Interviewer: Which surface of the target does this antibody cover?

Designer: It covers several strands and neighbouring loops, where a small hydrophobic patch lies between an acidic loop and a group of basic side chains. The target is a penicillin-binding C-terminal domain-containing protein from unclassified Elusimicrobiota. All structures and binding changes here are computed predictions, not measurements.

Interviewer: The target sequence is: MLKLANRKTAPKTAAKTKTTAVLTPDYVVLDYPKNLEPITARHYAVRVGSCDCVGMDLSIDDQPWQPCRWAVGYWWFDWNNFAPGTHQLVARMHKSNGDYVLSKRRRCKVV

The starting antibody Fv is: VH: EVQLQESGPSLVKPSQTLSLTCSVTGDSITVDAASWIRKFPGNKLEYMGYIFHDDDTYYHPSLKSRISITRDTSKNQHYLQLSSVTTEDTATYYCANSTLDYWGEGTLVTVSA VL: DIVLTQSPATLSVTPGDSVSLSCRASQSVGSDLHWYQQKSHESPRLLIKYASTLHSGIPSRFSGSGSGTDFTLSINSVETEDFGMYFCQQSDTDQFTFGGGTKLEIK

A model of the two together, with the target as the first chain:
């Protein structure tokens, strides 16, 4: 079973060889919340999907990056204490080579 | 902590292009996304636009034909260009993050013959 | 454009007074209304985000209320460092707009 912890346990790099083409591009996507999803709860589990990587951060409303936790095949952030209104989220995926990739901006509305 | 600093000429002649640089320090999405705002004499603030990390841009409709916002993430810099300036473009120019909670110090640009 | 109308234009007070500043939007902006202070020779400083959420590091004498079109910034017991300009700003659309400002000045 290939389960990964969110610190250093990614079992492989997305670009395994320096001289061969990567079979799939690096990707990072906010799975939840969905775009413009109305959020009525007072706590929300943000989920980030990605290729293999060494770390994941989340920025909500351009605030400083906060780490996500790895569990059950995904990266998670437990979001609480949010005001009603329109929020924007961006994930930052850290690659083993020291580079990072940003997800597209996700917007949601807290009601 | 995120810090932003504007730089560029303080005096520009009419019909020229105003070019400003925003330098960003700190570990923040702001190195990849920023806004530009200006304050006219008389304390009127105008949101000029933004650029986001995927080159998604927005420009104020009144500036759309004259404005360009670009970025160089390798230098942690964002750039404002405003072409065909007139004296009505005299203002203090600020860069900020996309949510406007981190602002630079501002730079006064005077457009005068 | 969403027009934000601030009133009064000028508010003259003595330190220790409590005051309220008004911002009215030309159409509903929900809770996407934010308040800034700008003192002489400084850049704008965020005070309140999302109508009523106090920004980190801002003194608790500042508070905000309202939703939709009518918003209020309150300062309980004005201090000497509070004099300056106050602006509201909406983020309901990408075309952010600012109010014309309220000048808080010493009486």

Numbering runs sequentially along each chain, with H: for heavy, L: for light and no prefix for the target. What does H:D101->Y do in CDR-H3?

Designer: It gives a better predicted binder. The aspartate hydrogen-bonds to Q63, whereas tyrosine rests against it. Removing a negative charge near D61 and D62 may help, as may the broad ring. This candidate becomes the parent, the design on which further edits are made.

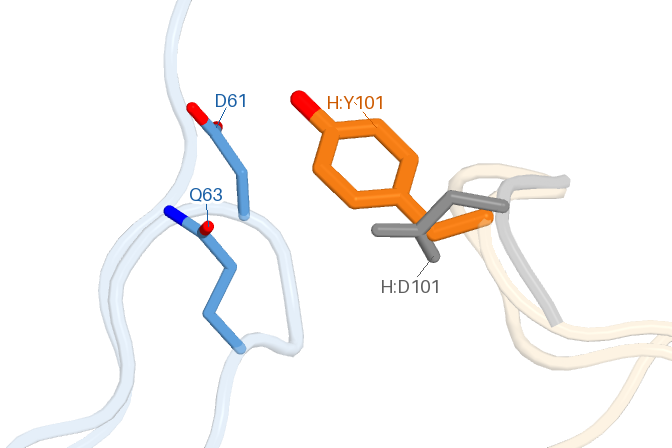
H:D101->Y is shown near D61 and Q63, with the old side chain gray, the new one orange and target residues blue. Each close-up shows one of several predicted models, with close polar atoms joined by dashes; a bond that most other predictions lack is treated as absent in the text.

Interviewer: What about H:V31->I, H:D32->G, H:H53->F and H:S98->T, across the heavy-chain loops?

Designer: That candidate is expected to be a weaker binder, so the parent stays. The antibody sits differently: H:F53 meets V111, abandoning the histidine's contacts with V90, L102 and the S103 backbone. H:T98 loses the serine's hydrogen bonds to D62 and Q88. No single edit can be blamed.

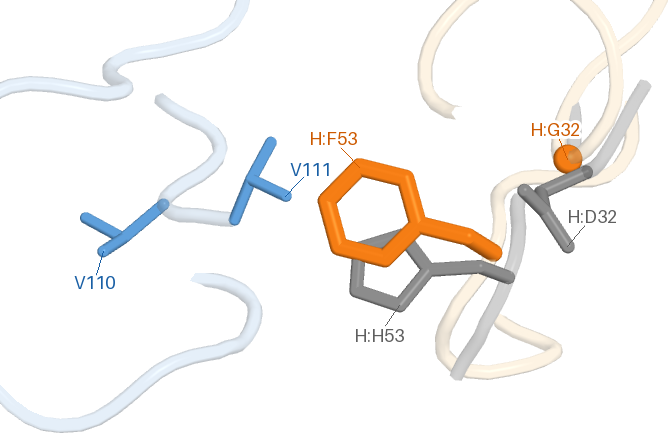
H:H53->F and H:D32->G are shown with V110 and V111, the old binder laid onto the new pose.

Interviewer: And H:D32->G with H:F52->Y, L:S31->G and L:D92->E?

Designer: This is a better predicted binder and the new parent. In CDR-L3, the longer L:E92 reaches K109 to form a salt bridge. In CDR-H2, H:Y52 keeps its ring against V90 and R105 and adds a hydrogen bond to D62. The glycines give up a faint contact with L102 and most of the contact with P84. The new polar contacts plausibly help, but the credit belongs to the set.

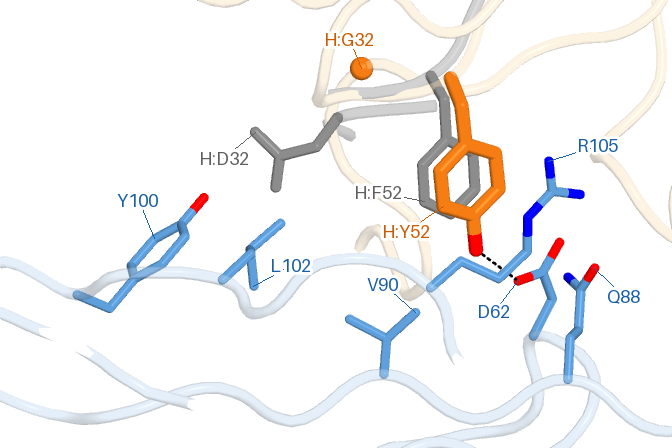
H:F52->Y and H:D32->G are shown with D62, V90, L102 and R105.

Interviewer: How does L:Y50->V fare in CDR-L2?

Designer: It makes a far poorer predicted binder. The tyrosine lies along A83, G85 and H87, and hydrogen-bonds to D61, H87 and the T86 backbone. Valine, short and without a hydroxyl, reaches only A83, which probably explains the drop.

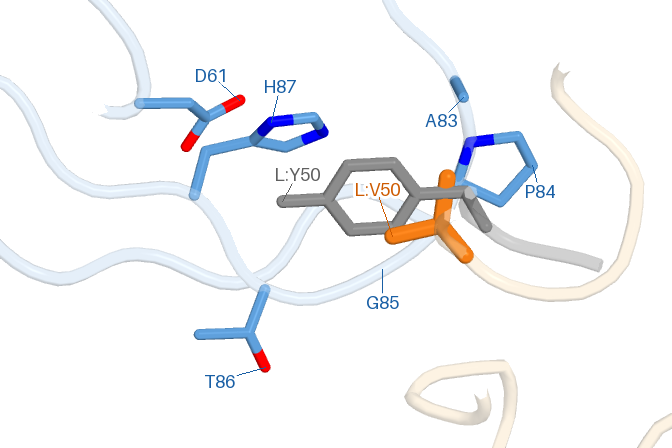
L:Y50->V is shown with D61 and the stretch from A83 to H87.

Interviewer: What happens with L:D94->Y in CDR-L3?

Designer: A weaker binder is expected. The aspartate's salt bridge to R107 gives way to a ring lying against R105 and R107. Beside these arginines, packing seems a poor substitute for negative charge.

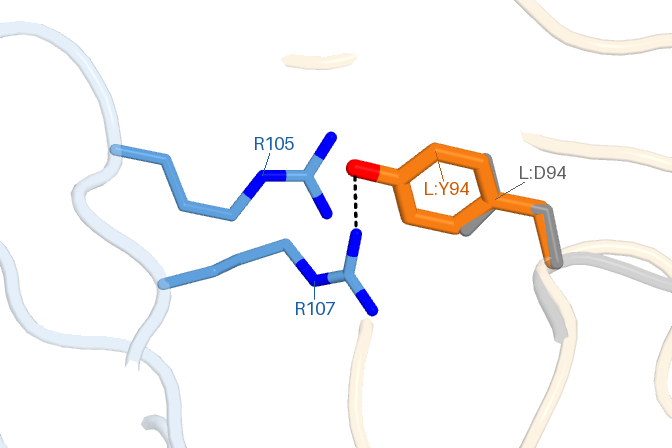
L:D94->Y is shown beside R105 and R107.

Interviewer: What of H:V31->I and L:V29->I, in CDR-H1 and CDR-L1?

Designer: Predicted binding is about the same, and the parent is kept. H:I31 loses the valine's contact with L102, while neither light-chain residue steadily meets the target. Nearby heavy-chain contacts with D62, Q63 and P64 also go, suggesting that they contribute little.

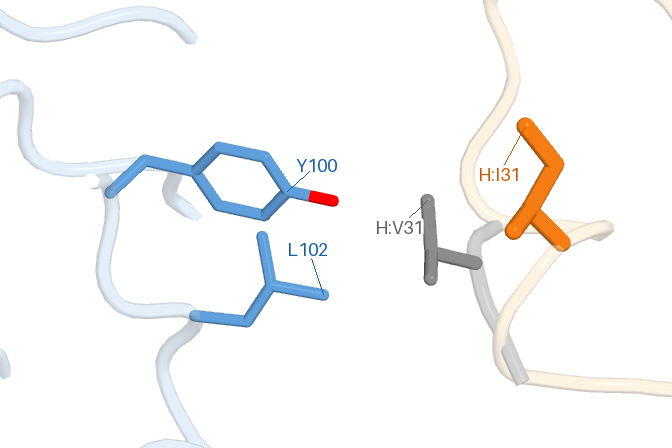
H:V31->I is shown with Y100 and L102.

Interviewer: Suppose H:T30->D, H:N97->T, L:G31->P and L:D94->E come together?

Designer: The result is a much poorer predicted binder. H:D30 gains a salt bridge to R92 and a hydrogen bond to Y100, and L:P31 settles against P84. However, H:T97 loses the asparagine's hydrogen bond to D62, L:E94 only grazes R107, and L:Y50 loses its bond to D61. The losses apparently outweigh the gains, though the edits cannot be separated.

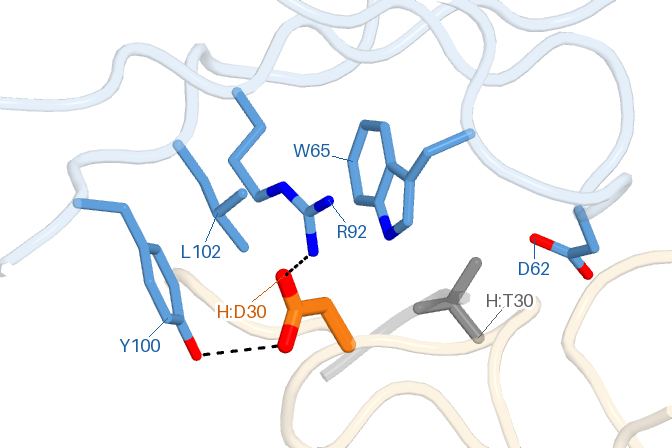
H:T30->D is shown with D62, W65, R92 and Y100.

Interviewer: How about L:D32->E in CDR-L1, paired with L:D94->H?

Designer: The pair is expected to give a far weaker binder. L:E32 preserves the contacts with G85 and T86, but L:H94 offers R107 a hydrogen bond in place of the salt bridge. The bonds from H:Y50 to R105 and L:Y50 to D61 vanish too. Lost charge pairing may contribute, and the longer glutamate may nudge the fit.

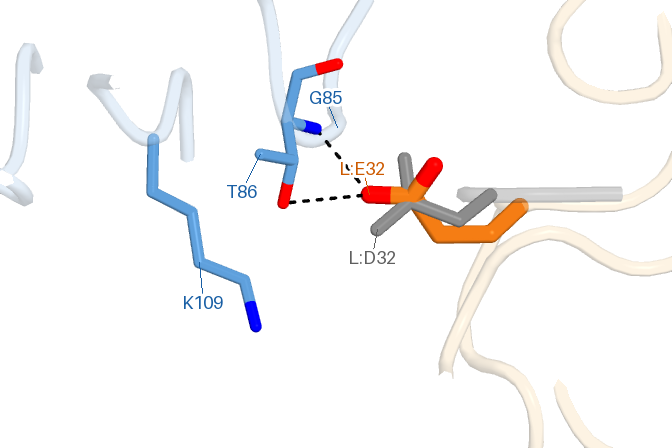
L:D32->E is shown with G85, T86 and K109.

Interviewer: What comes of H:Y52->F, H:H53->K, H:N97->D and H:Y101->L?

Designer: They make a far poorer predicted binder. The antibody cannot be placed reliably, so its new contacts are unknown. In the parent these residues engage D62, Q63 and the area around V90. An aspartate replacing H:N97 could repel D62, but that is conjecture.

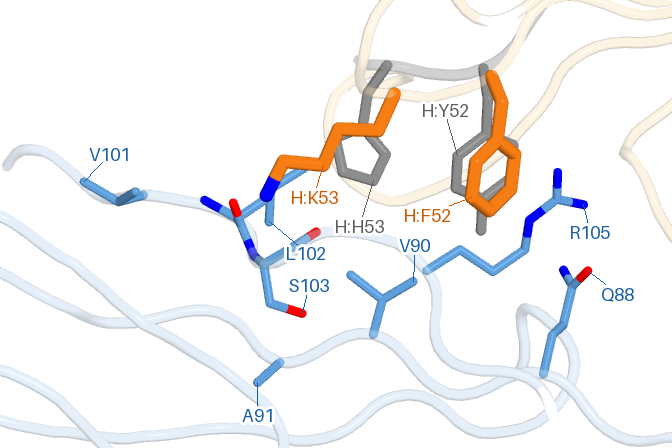
H:Y52->F and H:H53->K are laid onto the parent's pose near V90, L102, S103 and R105.

Interviewer: And H:H53->Y with H:S98->T?

Designer: Here too a much weaker binder is expected. H:T98 retains the hydrogen bonds to D62 and Q88. H:Y53 still covers V90 and L102 but lacks the histidine's bond to the S103 backbone. That bond may matter, although a cost from threonine's extra methyl group cannot be excluded.

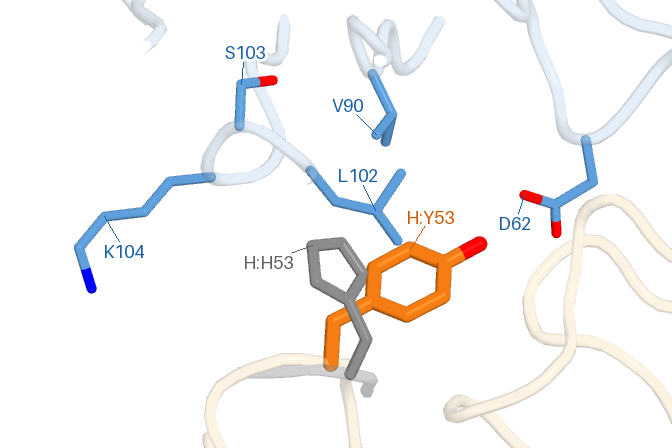
H:H53->Y is shown with V90, L102 and S103.

Interviewer: Where do H:T30->Y, H:S98->Y, H:Y101->Q and L:G31->I lead?

Designer: To a far poorer predicted binder. H:Y98 trades the serine's side-chain bonds to D62 and Q88 for a bond to R105. H:Y30 stays against D62, H:Q101 bonds to Q63, and L:I31 meets P84 and G85. Meanwhile H:Y52 and H:H53 lose V90, and the S103 bond goes. Added bulk may lift CDR-H2 off its patch.

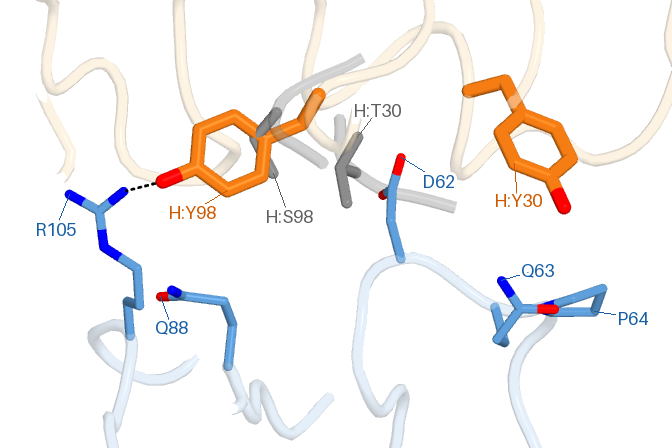
H:S98->Y and H:T30->Y are shown with D62, Q88 and R105.

Interviewer: What does H:Y52->S do alongside L:F96->Y in CDR-L3?

Designer: That candidate is expected to be a weaker binder. Serine loses the tyrosine's contacts with D62 and V90 and scarcely reaches R105, which also loses its salt bridge with H:D56. L:Y96 merely brushes Q88, apparently too little to compensate.

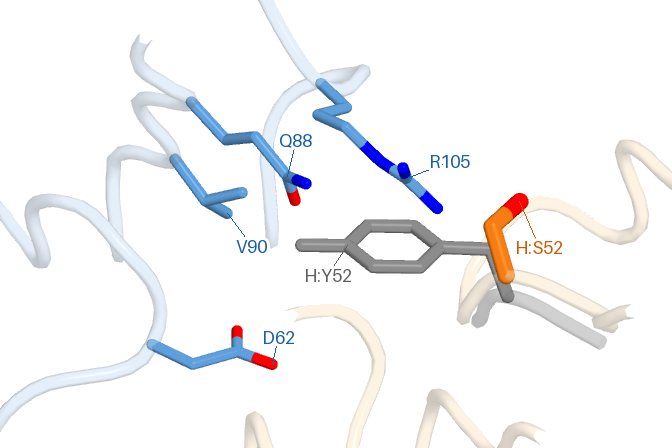
H:Y52->S is shown with D62, Q88, V90 and R105.

Interviewer: And H:Y52->P?

Designer: Proline gives a poorer predicted binder than the parent. It makes no lasting contact with the target, and the bridge from H:D56 to R105 again disappears. The aromatic ring may help hold that arginine in place.

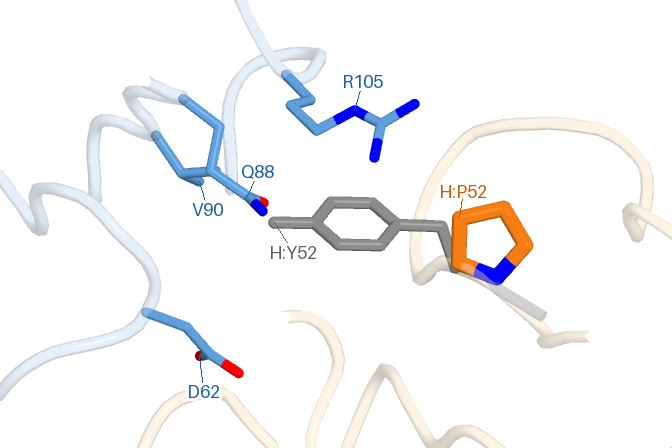
H:Y52->P is shown with D62, Q88, V90 and R105.

Interviewer: What is the effect of L:H55->Y in CDR-L2?

Designer: Predicted binding is essentially unchanged, and the edit is not carried forward. Either ring only skims Q63, so this position seems peripheral.

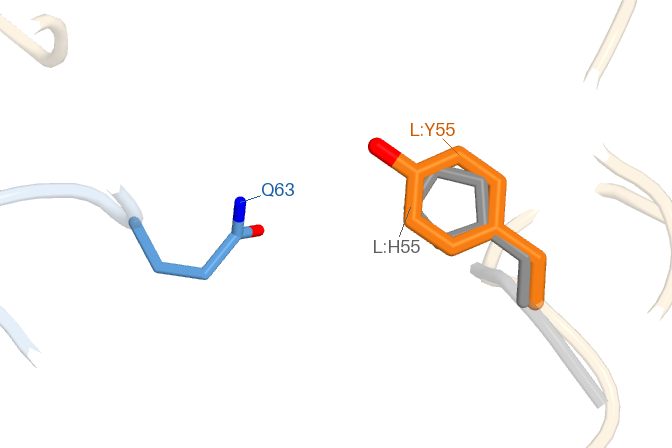
L:H55->Y is shown beside Q63.

Interviewer: How does H:Y52->S behave alone?

Designer: It is expected to be a weaker binder than the parent. As before, the D62 and V90 contacts go, along with the bridge from H:D56 to R105. The serine is therefore enough to cause a predicted loss without L:F96->Y.

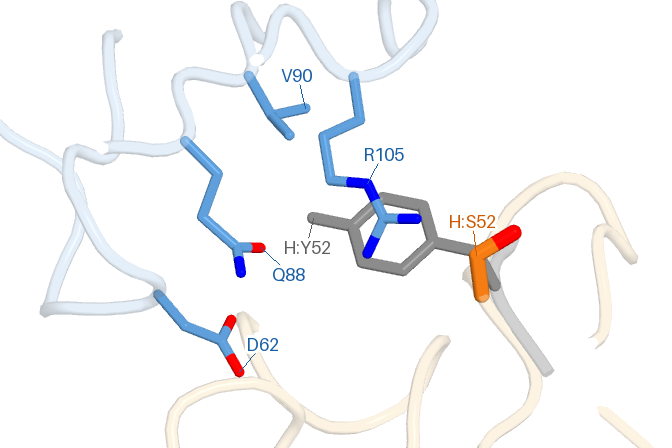
H:Y52->S is shown near D62, Q88, V90 and R105.

Interviewer: What about H:A33->S in CDR-H1, together with H:Y52->F?

Designer: This is a better predicted binder, and it becomes the parent. H:S33 lightly touches D62, where alanine has no steady contact. H:F52 keeps R105, exchanges V90 for Q88 and loses the hydrogen bond to D62. H:V31 gains contact with W65, while H:S98 stops bonding to D62. These contacts do not clearly explain the gain, and neither edit is isolated, but the tyrosine's hydroxyl appears dispensable.

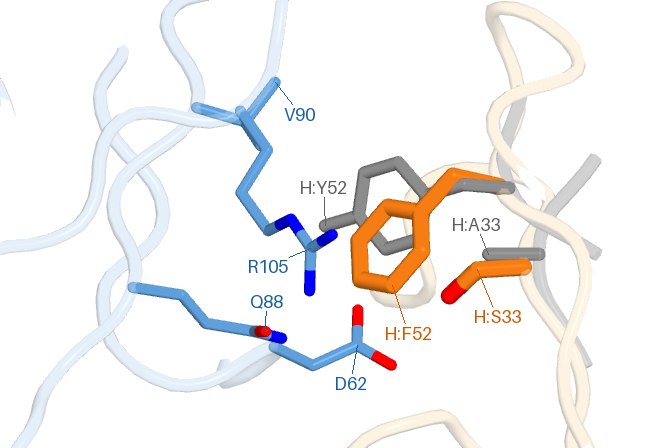
H:Y52->F and H:A33->S are shown with D62, Q88, V90 and R105.

Interviewer: Which design is best overall?

Designer: That one, which is expected to be a far stronger binder than the start. It carries H:D32->G, H:A33->S, H:D101->Y, L:S31->G and L:D92->E, with the original H:F52 restored.

Its sequence is: VH: EVQLQESGPSLVKPSQTLSLTCSVTGDSITVGSASWIRKFPGNKLEYMGYIFHDDDTYYHPSLKSRISITRDTSKNQHYLQLSSVTTEDTATYYCANSTLYYWGEGTLVTVSA VL: DIVLTQSPATLSVTPGDSVSLSCRASQSVGGDLHWYQQKSHESPRLLIKYASTLHSGIPSRFSGSGSGTDFTLSINSVETEDFGMYFCQQSETDQFTFGGGTKLEIK

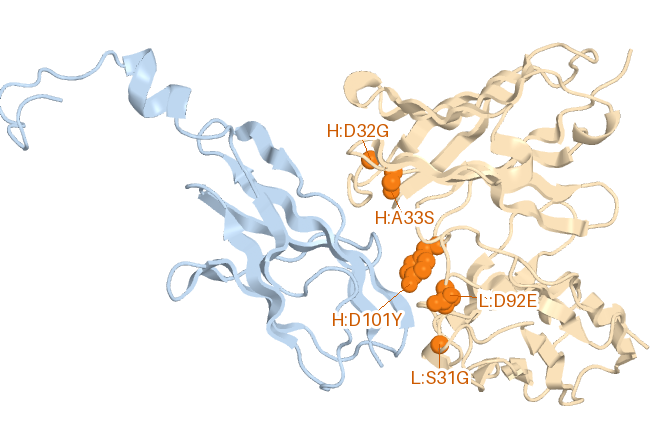
The whole final complex is shown with the target pale blue, the binder pale orange and side chains that differ from the start as orange spheres.

Interviewer: So what does this target want from a binder?

Designer: The predictions favor well-placed aromatic rings: L:Y50 along A83 to H87, phenylalanine or tyrosine at H:52 against R105, and H:Y101 against Q63. They also favor acids facing the basic residues, most clearly L:D94 with R107, and probably H:D56 with R105 and L:E92 with K109.

Less certainly, since the evidence comes from combined edits, they favor H:H53, which covers V90 and L102 while bonding to the S103 backbone. The same goes for compact polar side chains: H:N97 at D62, H:S98 at Q88 and L:D32 at T86. They argue against removing the rings at L:50 or H:52, replacing L:D94, and possibly enlarging H:S98, even when new contacts appear in exchange.